Target, the ESCRT-II subunit Dot2 from a fungus of uncertain placement: MQPAPSAANKGFWADLLGFGDFYYELGIQVIEACISTRHANGGLITMEDLCKHVEAMRGRNAQEINEDDIIQAIRCLVPLGSGFQVTEIGTKKLVRSIPREFNTDQAQVLSLAQDASYVTVDVIADKAGWTGERITSVLEMMLRDGLCWIDTQGPETRYYFPTYFFAGLSLV

Starting design, a 68-residue minibinder: SEEKDRQMIKFYRLTIQMLKAVRAGDKSEKAKKVVKKLEELYEKIKDPQLKKVVGMVIANSKAFLASN

Computed backbone of the complex, before any changes:
Amino acid sequence: MQPAPSAANKGFWADLLGFGDFYYELGIQVIEACISTRHANGGLITMEDLCKHVEAMRGRNAQEINEDDIIQAIRCLVPLGSGFQVTEIGTKKLVRSIPREFNTDQAQVLSLAQDASYVTVDVIADKAGWTGERITSVLEMMLRDGLCWIDTQGPETRYYFPTYFFAGLSLV
Amino acid sequence: SEEKDRQMIKFYRLTIQMLKAVRAGDKSEKAKKVVKKLEELYEKIKDPQLKKVVGMVIANSKAFLASN
């Protein structure tokens, strides 16, 4: 009679064995989609665009996937130390593939940007009521982190967020 | 960095192979080769956090292979 699996196997593998092969395979596709788009969106992609990108990777004959499948795929990789997180900001779910935490100011700027894909200093001052120094500080941080692009060509400076604007577009 | 991204994807693919072996109770040379590939990857990794997680998978894979 063979003994039960050792204690070293139970805790670590038990968390992983609860998911089927489909979710682990999907999880790798999610990681690849996040990494391939990271240079354009700074490591932050909407759930909607992520689903579209992953569906394009899987091809026409693959099993249909939805938002819950992506969430499960991300969850199954947590024990392996993935830094991937699903966060709700405003009306959208976003997937973060960079280990940076958003502070509350960054989250609010992202929320304000979600409809137009950009903000201005005046919009932030009006909607959030922040001082100019606070606004400048958060925007400079987001620029440095690659989360937004600055456009000074028009009558007002605009800070565009490729997460909402560009990411997930698959040309090819 | 691109090298870290490539190492991370390779790590996850090897871990899925090991997970399939664990699910099947497979302790054959096939499973042992997966652990060897994880060890080879471990030696190349410079990122401290990734190296730590890969080391954890190696340790648990060896414990699985050593169990009866």
């Amino acid at each position: 009679m063979q003994p039960a699996p050792s204690a070293a196997n139970k805790g670590f593998w038990a968390d992983l064995l609860g998911f089927g092969d489909f979710y682990y395979e999907l999880g790798i596709q999610v990681i690849e989609a996040c990494i391939s788009t990271r240079h354009a969106n700074g490591g932050l992609i909407t759930m909607e665009d992520l689903c579209k990108h992953v569906e394009a990777m899987r091809g026409r004959n693959a099993q249909e996937i939805n938002e819950d499948d992506i969430i499960q795929a991300i969850r199954c990789l947590v024990p392996l130390g993935s830094g991937f997180q699903v966060t709700e900001i405003g009306t959208k779910k976003l997937v973060r593939s960079i280990p940076r935490e958003f502070n509350t100011d960054q989250a609010q700027v992202l929320s304000l940007a979600q409809d137009a894909s950009y903000v201005t200093v005046d919009v932030i001052a009006d909607k959030a009521g922040w001082t100019g120094e606070r606004i400048t500080s958060v925007l400079e941080m987001m620029l440095r982190d690659g989360l937004c692009w600055i456009d000074t060509q028009g009558p007002e400076t605009r800070y565009y967020f490729p997460t909402y604007f560009f990411a997930g577009l698959s040309l090819v | 960095s691109e090298e870290k991204d490539r190492q991370m994807i390779k790590f996850y693919r090897l871990t899925i192979q090991m997970l399939k072996a664990v699910r099947a109770g497979d302790k054959s040379e096939k499973a042992k080769k997966v652990v060897k590939k994880l060890e080879e990857l471990y030696e190349k990794i410079k990122d401290p956090q990734l190296k730590k997680v890969v080391g954890m998978v190696i340790a648990n894979s060896k414990a699985f292979l050593a169990s009866n």

The site is a largely helical surface of Dot2. Helix 1 of the binder runs along a hydrophobic stretch formed by target Trp13, Leu16, Leu17, Tyr24, Ile28, Ile31, Ile35 and Leu80, and makes salt bridges to Asp21, Glu25, Glu32 and Arg38 beside it. Helix 3 meets target Phe12, Trp13 and Leu80. All structures here, and all gains, losses and ties, are computed rather than measured. Each mutant is built on and compared with the reference, the best design so far, which is initially the starting design.

Carrying R23I/V53A, the binder is predicted to bind less well than the reference. Binder Arg23 forms a salt bridge with target Asp21 and a hydrogen bond to the backbone of target Phe19. Isoleucine can do neither and keeps only the packing against Leu17. In helix 3, the smaller Ala53 hardly reaches target Leu80. Either loss could matter.

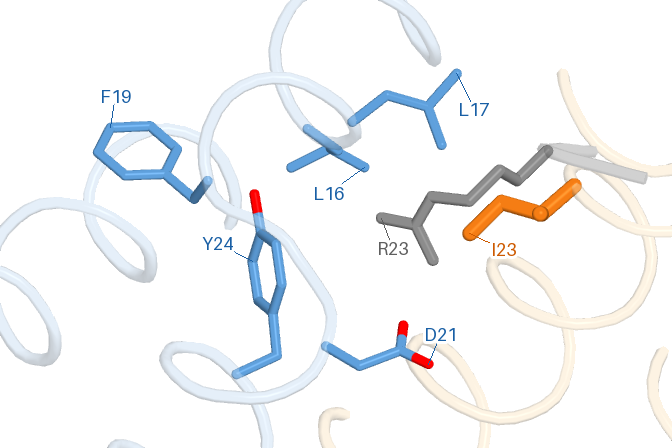
R23I near target Leu17, Phe19 and Asp21, with the old side chain in gray, the new one in orange and target residues in blue. Only one of the repeated predictions is pictured each time, with dashes for its possible hydrogen bonds; the text goes by what most predictions agree on, which may be fewer bonds.

The modeled complex suggests that R23I/S61V loosens binding. Binder Val61 packs against target Trp13, which serine only grazed, and binder Asn60 gains a hydrogen bond to target Asn9. However, binder Met18 leaves Trp13, and position 23 again loses its polar contacts, a plausible common cause for both R23I mutants.

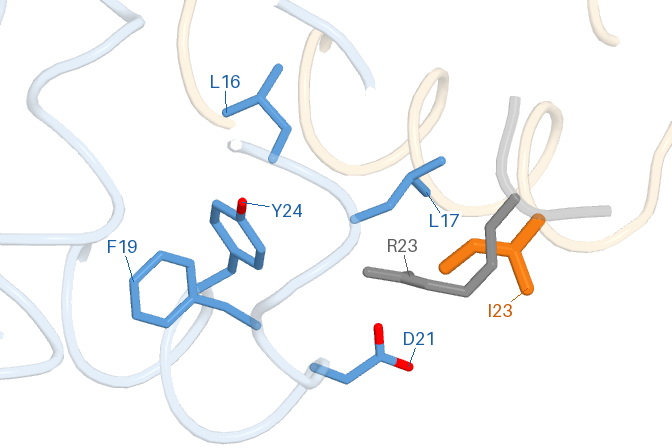
R23I with target Leu16, Leu17, Phe19, Asp21 and Tyr24.

In this model, D5P/R23E appears to leave the binder worse at binding Dot2. Binder Pro5 still rests on target Ile35 but cannot pair with Arg38, while binder Glu23 loses the links to target Phe19 and Asp21 and carries the same charge as the latter. The pose shifts, adding hydrophobic contacts with target Ile31, Leu77 and Phe84 but breaking the salt bridge from binder Lys20 to target Glu25.

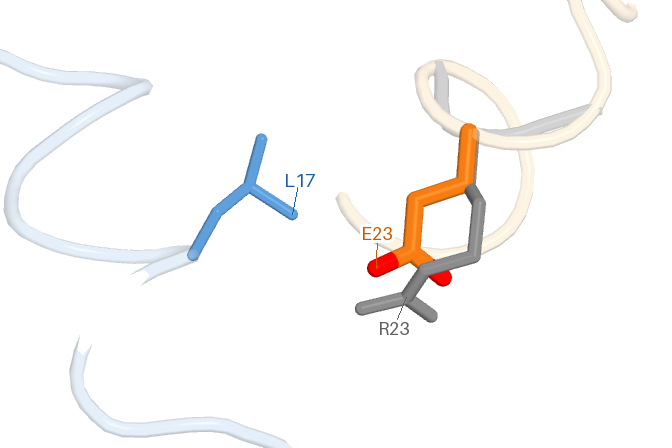
R23E beside target Leu17, with the old binder laid onto the new pose.

The mutant bearing D5Y/L19F falls far below the reference in predicted binding. No reliable complex emerges, so the new contacts are unknown. Tyrosine removes the charge that paired with target Arg38, and phenylalanine may be too bulky for the space binder Leu19 fills among target Trp13, Leu16 and Tyr24.

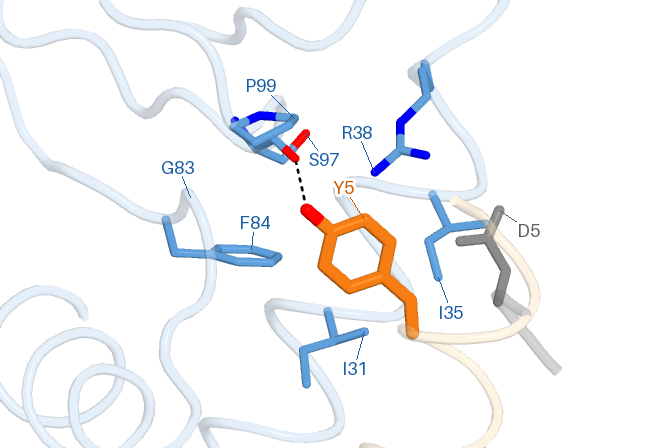
D5Y and the surrounding target residues, including Ile31, Ile35 and Arg38.

With R23K/S61N, predicted binding is severely impaired. Here too the binder's placement is uncertain. Lysine keeps the charge but lacks arginine's broad guanidinium group, which may be needed to engage target Asp21 and the Phe19 backbone together. That alone is an incomplete explanation, since isoleucine and glutamate still allowed a pose, so binder Asn61 may contribute.

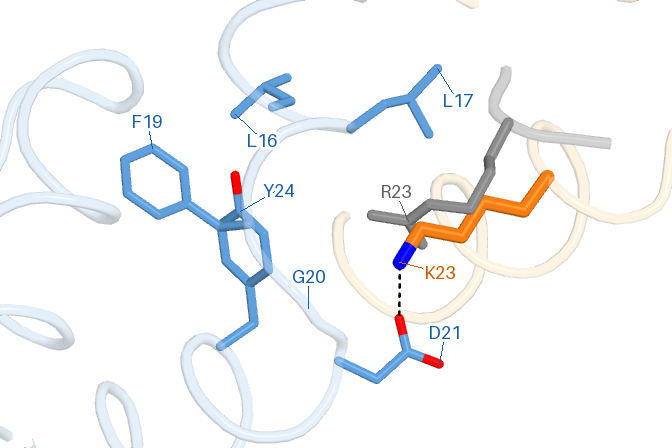
R23K near target Leu17, Phe19, Gly20 and Asp21.

The model suggests that Y12L/M18F tightens binding. At binder position 12, leucine keeps tyrosine's contacts with target Ile28 and Leu80 and trades Ile31 for Leu77, perhaps fitting this aliphatic patch more closely. Binder Phe18 takes over from methionine against target Trp13, offering a rigid aromatic surface to the indole. The salt bridge from binder Lys20 to target Glu25 drops out. Both changes enter the reference, though their shares of the gain are unknown.

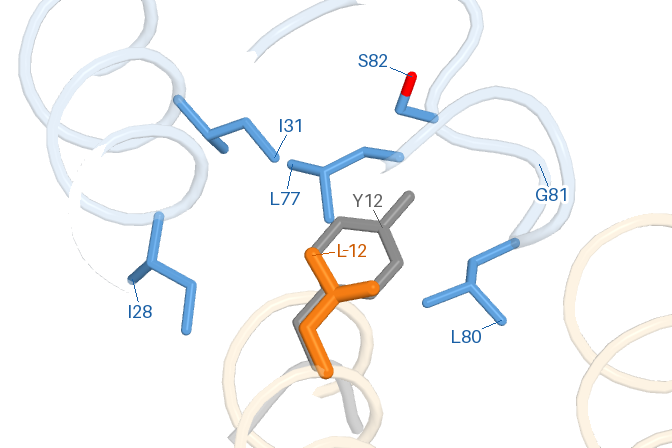
Y12L among target Ile28, Ile31, Leu77 and Leu80.

L19I/F64L appears to make the modeled binder worse at holding the target. Binder Ile19 keeps target Trp13, Leu17 and Tyr24 but loses Leu16. Binder Leu64 now packs against Trp13, while binder Val22 comes away from it and binder Leu12 leaves target Leu77. Isoleucine branches closer to the backbone than leucine, which may disturb the seating of helix 1.

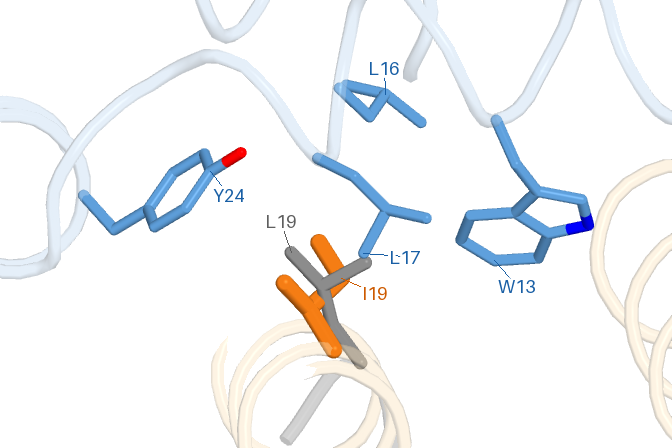
L19I with target Trp13, Leu16, Leu17 and Tyr24.

The R13A/I16L mutant underperforms the reference in the prediction. Alanine at binder position 13 gives up the salt bridge to target Glu32 and most of the packing on Ile28. Binder Leu16 keeps target Tyr24 and Ile28 and adds Glu25, while binder Leu12 loses target Leu77. Removal of the long, charged side chain seems the likelier cost.

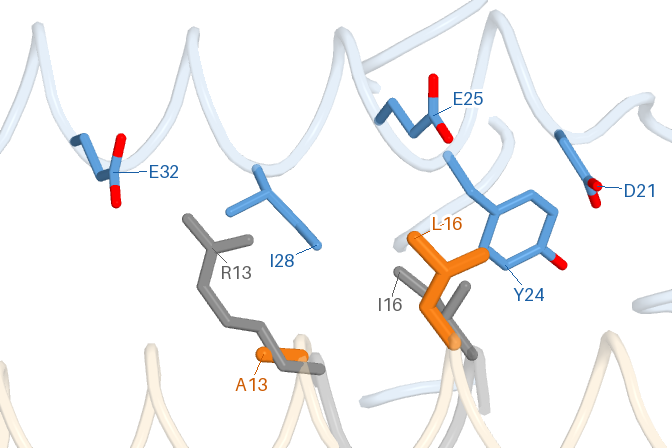
R13A/I16L near target Tyr24, Glu25, Ile28 and Glu32.

Carrying R13K/M56V, the binder improves on the reference in predicted binding. Like arginine, binder Lys13 lies across target Ile28 and pairs its charged tip with Glu32. Binder Val56 meets target Phe12, as methionine did. The contacts are essentially unchanged and do not explain the gain. This mutant becomes the reference.

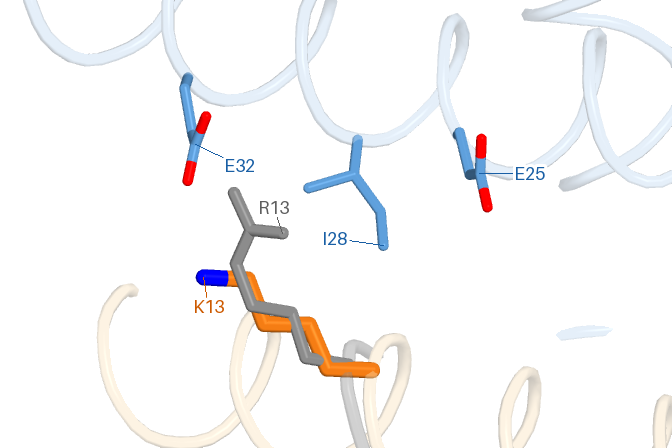
R13K with target Glu25, Ile28 and Glu32.

The modeled complex points to much looser binding with L12F/A63H. The phenylalanine at binder position 12 keeps target Ile28 and Leu80 and adds Ile31 and Ser82, while binder His63 loses alanine's contact with target Asn9. Touching more residues need not mean fitting better. The earlier gain on replacing tyrosine also hints that a ring is unwelcome at 12, although His63 could be responsible.

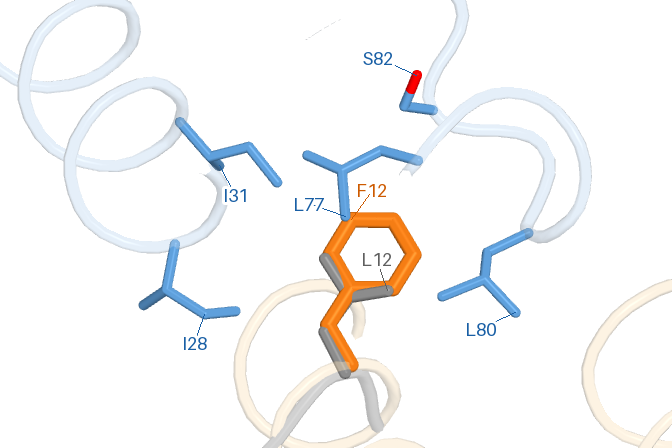
L12F among target Ile28, Ile31, Leu77, Leu80 and Ser82.

In this model, I9Y/L19I leaves the binder far worse at binding. Binder Tyr9 presses against target Ile28 and Ile31, and the salt bridge between binder Lys13 and target Glu32 disappears, possibly crowded out by the ring. Binder Ile19 retains all of leucine's partners this time, so lost packing there cannot explain the decline, though both L19I mutants fare poorly.

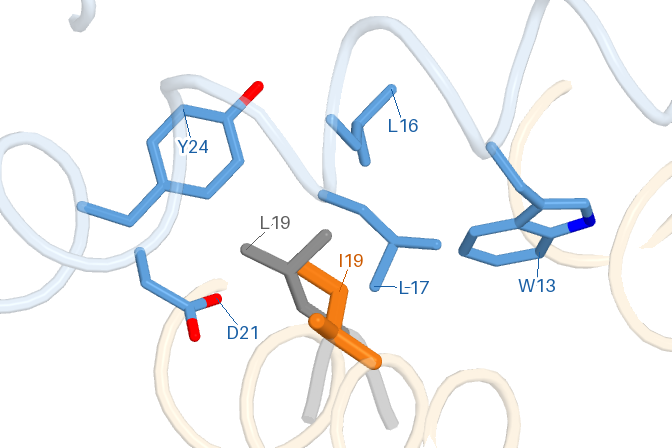
L19I near target Trp13, Leu16, Leu17, Asp21 and Tyr24.

The binder bearing I16K/V56N is predicted to perform about like the reference. Binder Lys16 stays on target Tyr24 and exchanges packing on Ile28 for a salt bridge with Glu25. The backbone of binder Leu12 gains a hydrogen bond to Tyr24, while binder Asn56 only brushes target Phe12. Polar gains may offset hydrophobic losses, and the reference stands.

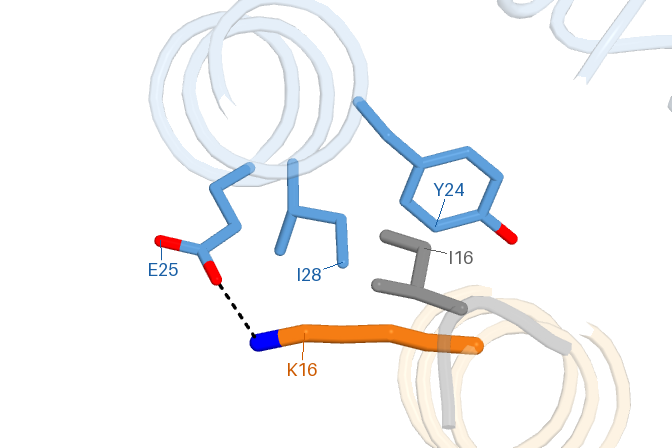
I16K beside target Tyr24, Glu25 and Ile28.

With F11H/E40K, predicted binding improves over the reference. Binder Phe11 packed on target Leu80, whereas histidine, whose ring carries polar nitrogens, hydrogen-bonds to that residue's backbone. Binder Met8 and Val53 also gain contact with Gly81 in the adjoining target loop. Position 40, in binder helix 2, stays off the interface, so His11 is the more direct explanation, but an effect of the charge reversal is not excluded. Both changes are carried forward.

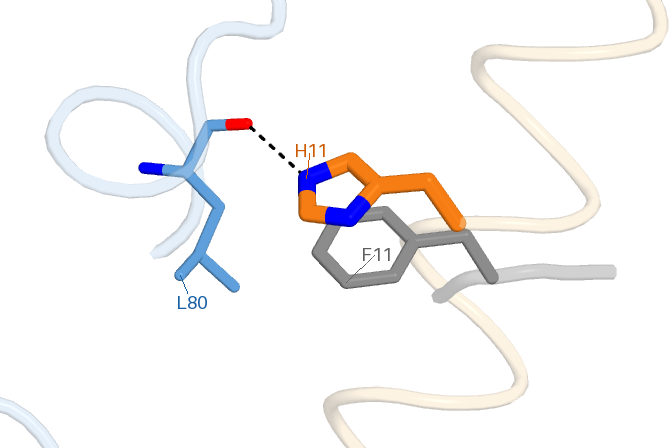
F11H next to target Leu80.

The model suggests that Q7N/F64W makes little difference to binding. Binder position 7 has no lasting target contact with either side chain. Binder Trp64 packs against target Trp13, which phenylalanine only skimmed, but the added contact brings no evident benefit. Neither change is kept.

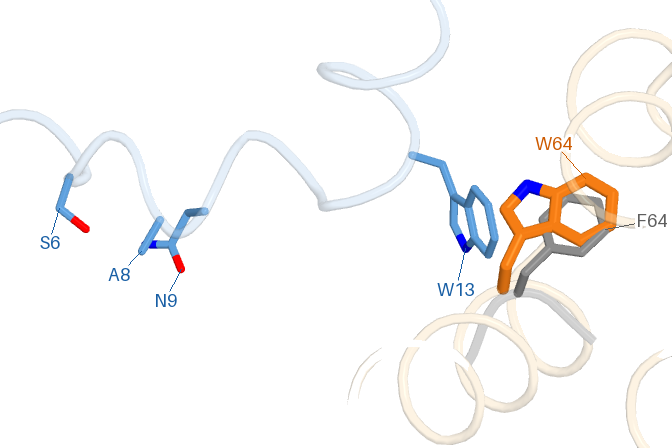
F64W near target Ala8, Asn9 and Trp13.

M8I/A63L appears to leave the modeled binder no better or worse. The shorter Ile8 gives up methionine's packing on target Gly81 and scarcely reaches Ser82, while binder position 63 makes no stable contact before or after. Methionine's contact with this loop therefore seems dispensable. The reference is unchanged.

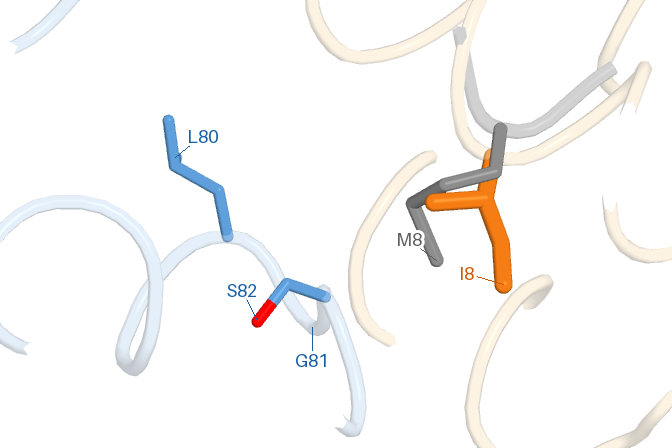
M8I beside target Leu80, Gly81 and Ser82.

The mutant bearing V22R/A63W substantially underperforms the reference in predicted binding. Binder Arg22 keeps target Trp13 and reaches Leu17, but binder Leu19 and Arg23 both lose Leu17, and binder Met8 loses target Gly81. A long, charged side chain on this hydrophobic patch may displace its neighbors. Binder Trp63 only grazes target Asn9, though it may share the cost.

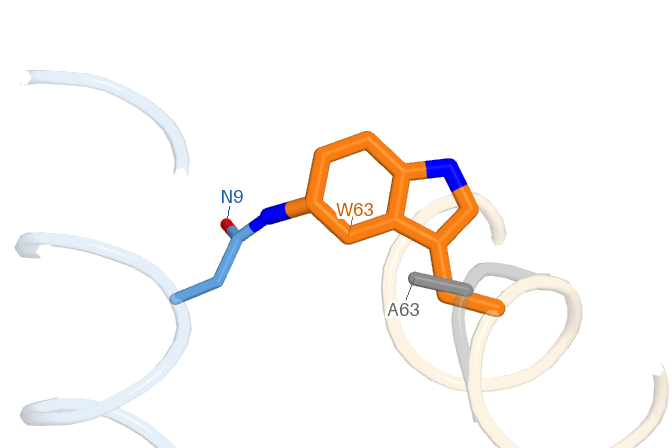
A63W near target Asn9.

The best design overall combines F11H/Y12L/R13K/M18F/E40K/M56V. Its modeled interface is confident, and it is predicted to bind far better than the starting design.

Final sequence: SEEKDRQMIKHLKLTIQFLKAVRAGDKSEKAKKVVKKLEKLYEKIKDPQLKKVVGVVIANSKAFLASN

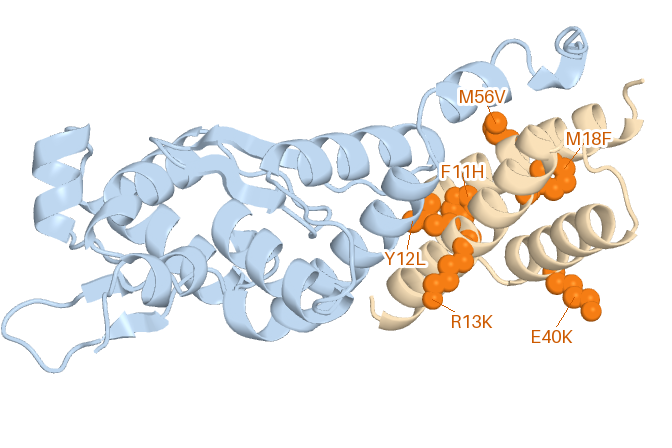
The final complex, with the target in pale blue, the binder in pale orange and the side chains that differ from the start as orange spheres.

Although no change was tested alone, the predictions favor a binder whose first helix lays closely fitting hydrophobic side chains along Dot2. Binder Leu12 covers target Ile28, Leu77 and Leu80, binder Leu19 sits among target Trp13, Leu16, Leu17 and Tyr24, and binder Phe18 and Val22 flank Trp13. From helix 3, Val53 meets target Leu80, Val56 meets Phe12, and Asn60 hydrogen-bonds with Trp13.

Around this core, the favored polar residues match specific target partners: Arg23 for Asp21 and the Phe19 backbone, a long cation such as Lys13 for Glu32, Asp5 for Arg38, and His11 for the Leu80 backbone. Binder Lys20 also pairs with target Glu25 in the final model. Binder positions 7, 8, 16 and 56 appear more forgiving.

The predictions argue against replacing binder Arg23 or Leu19, removing the charge at 5 or 13, placing aromatic rings at 9, 12 or 63, or putting arginine at 22. On this surface, they favor fit and well-placed polar groups over added bulk.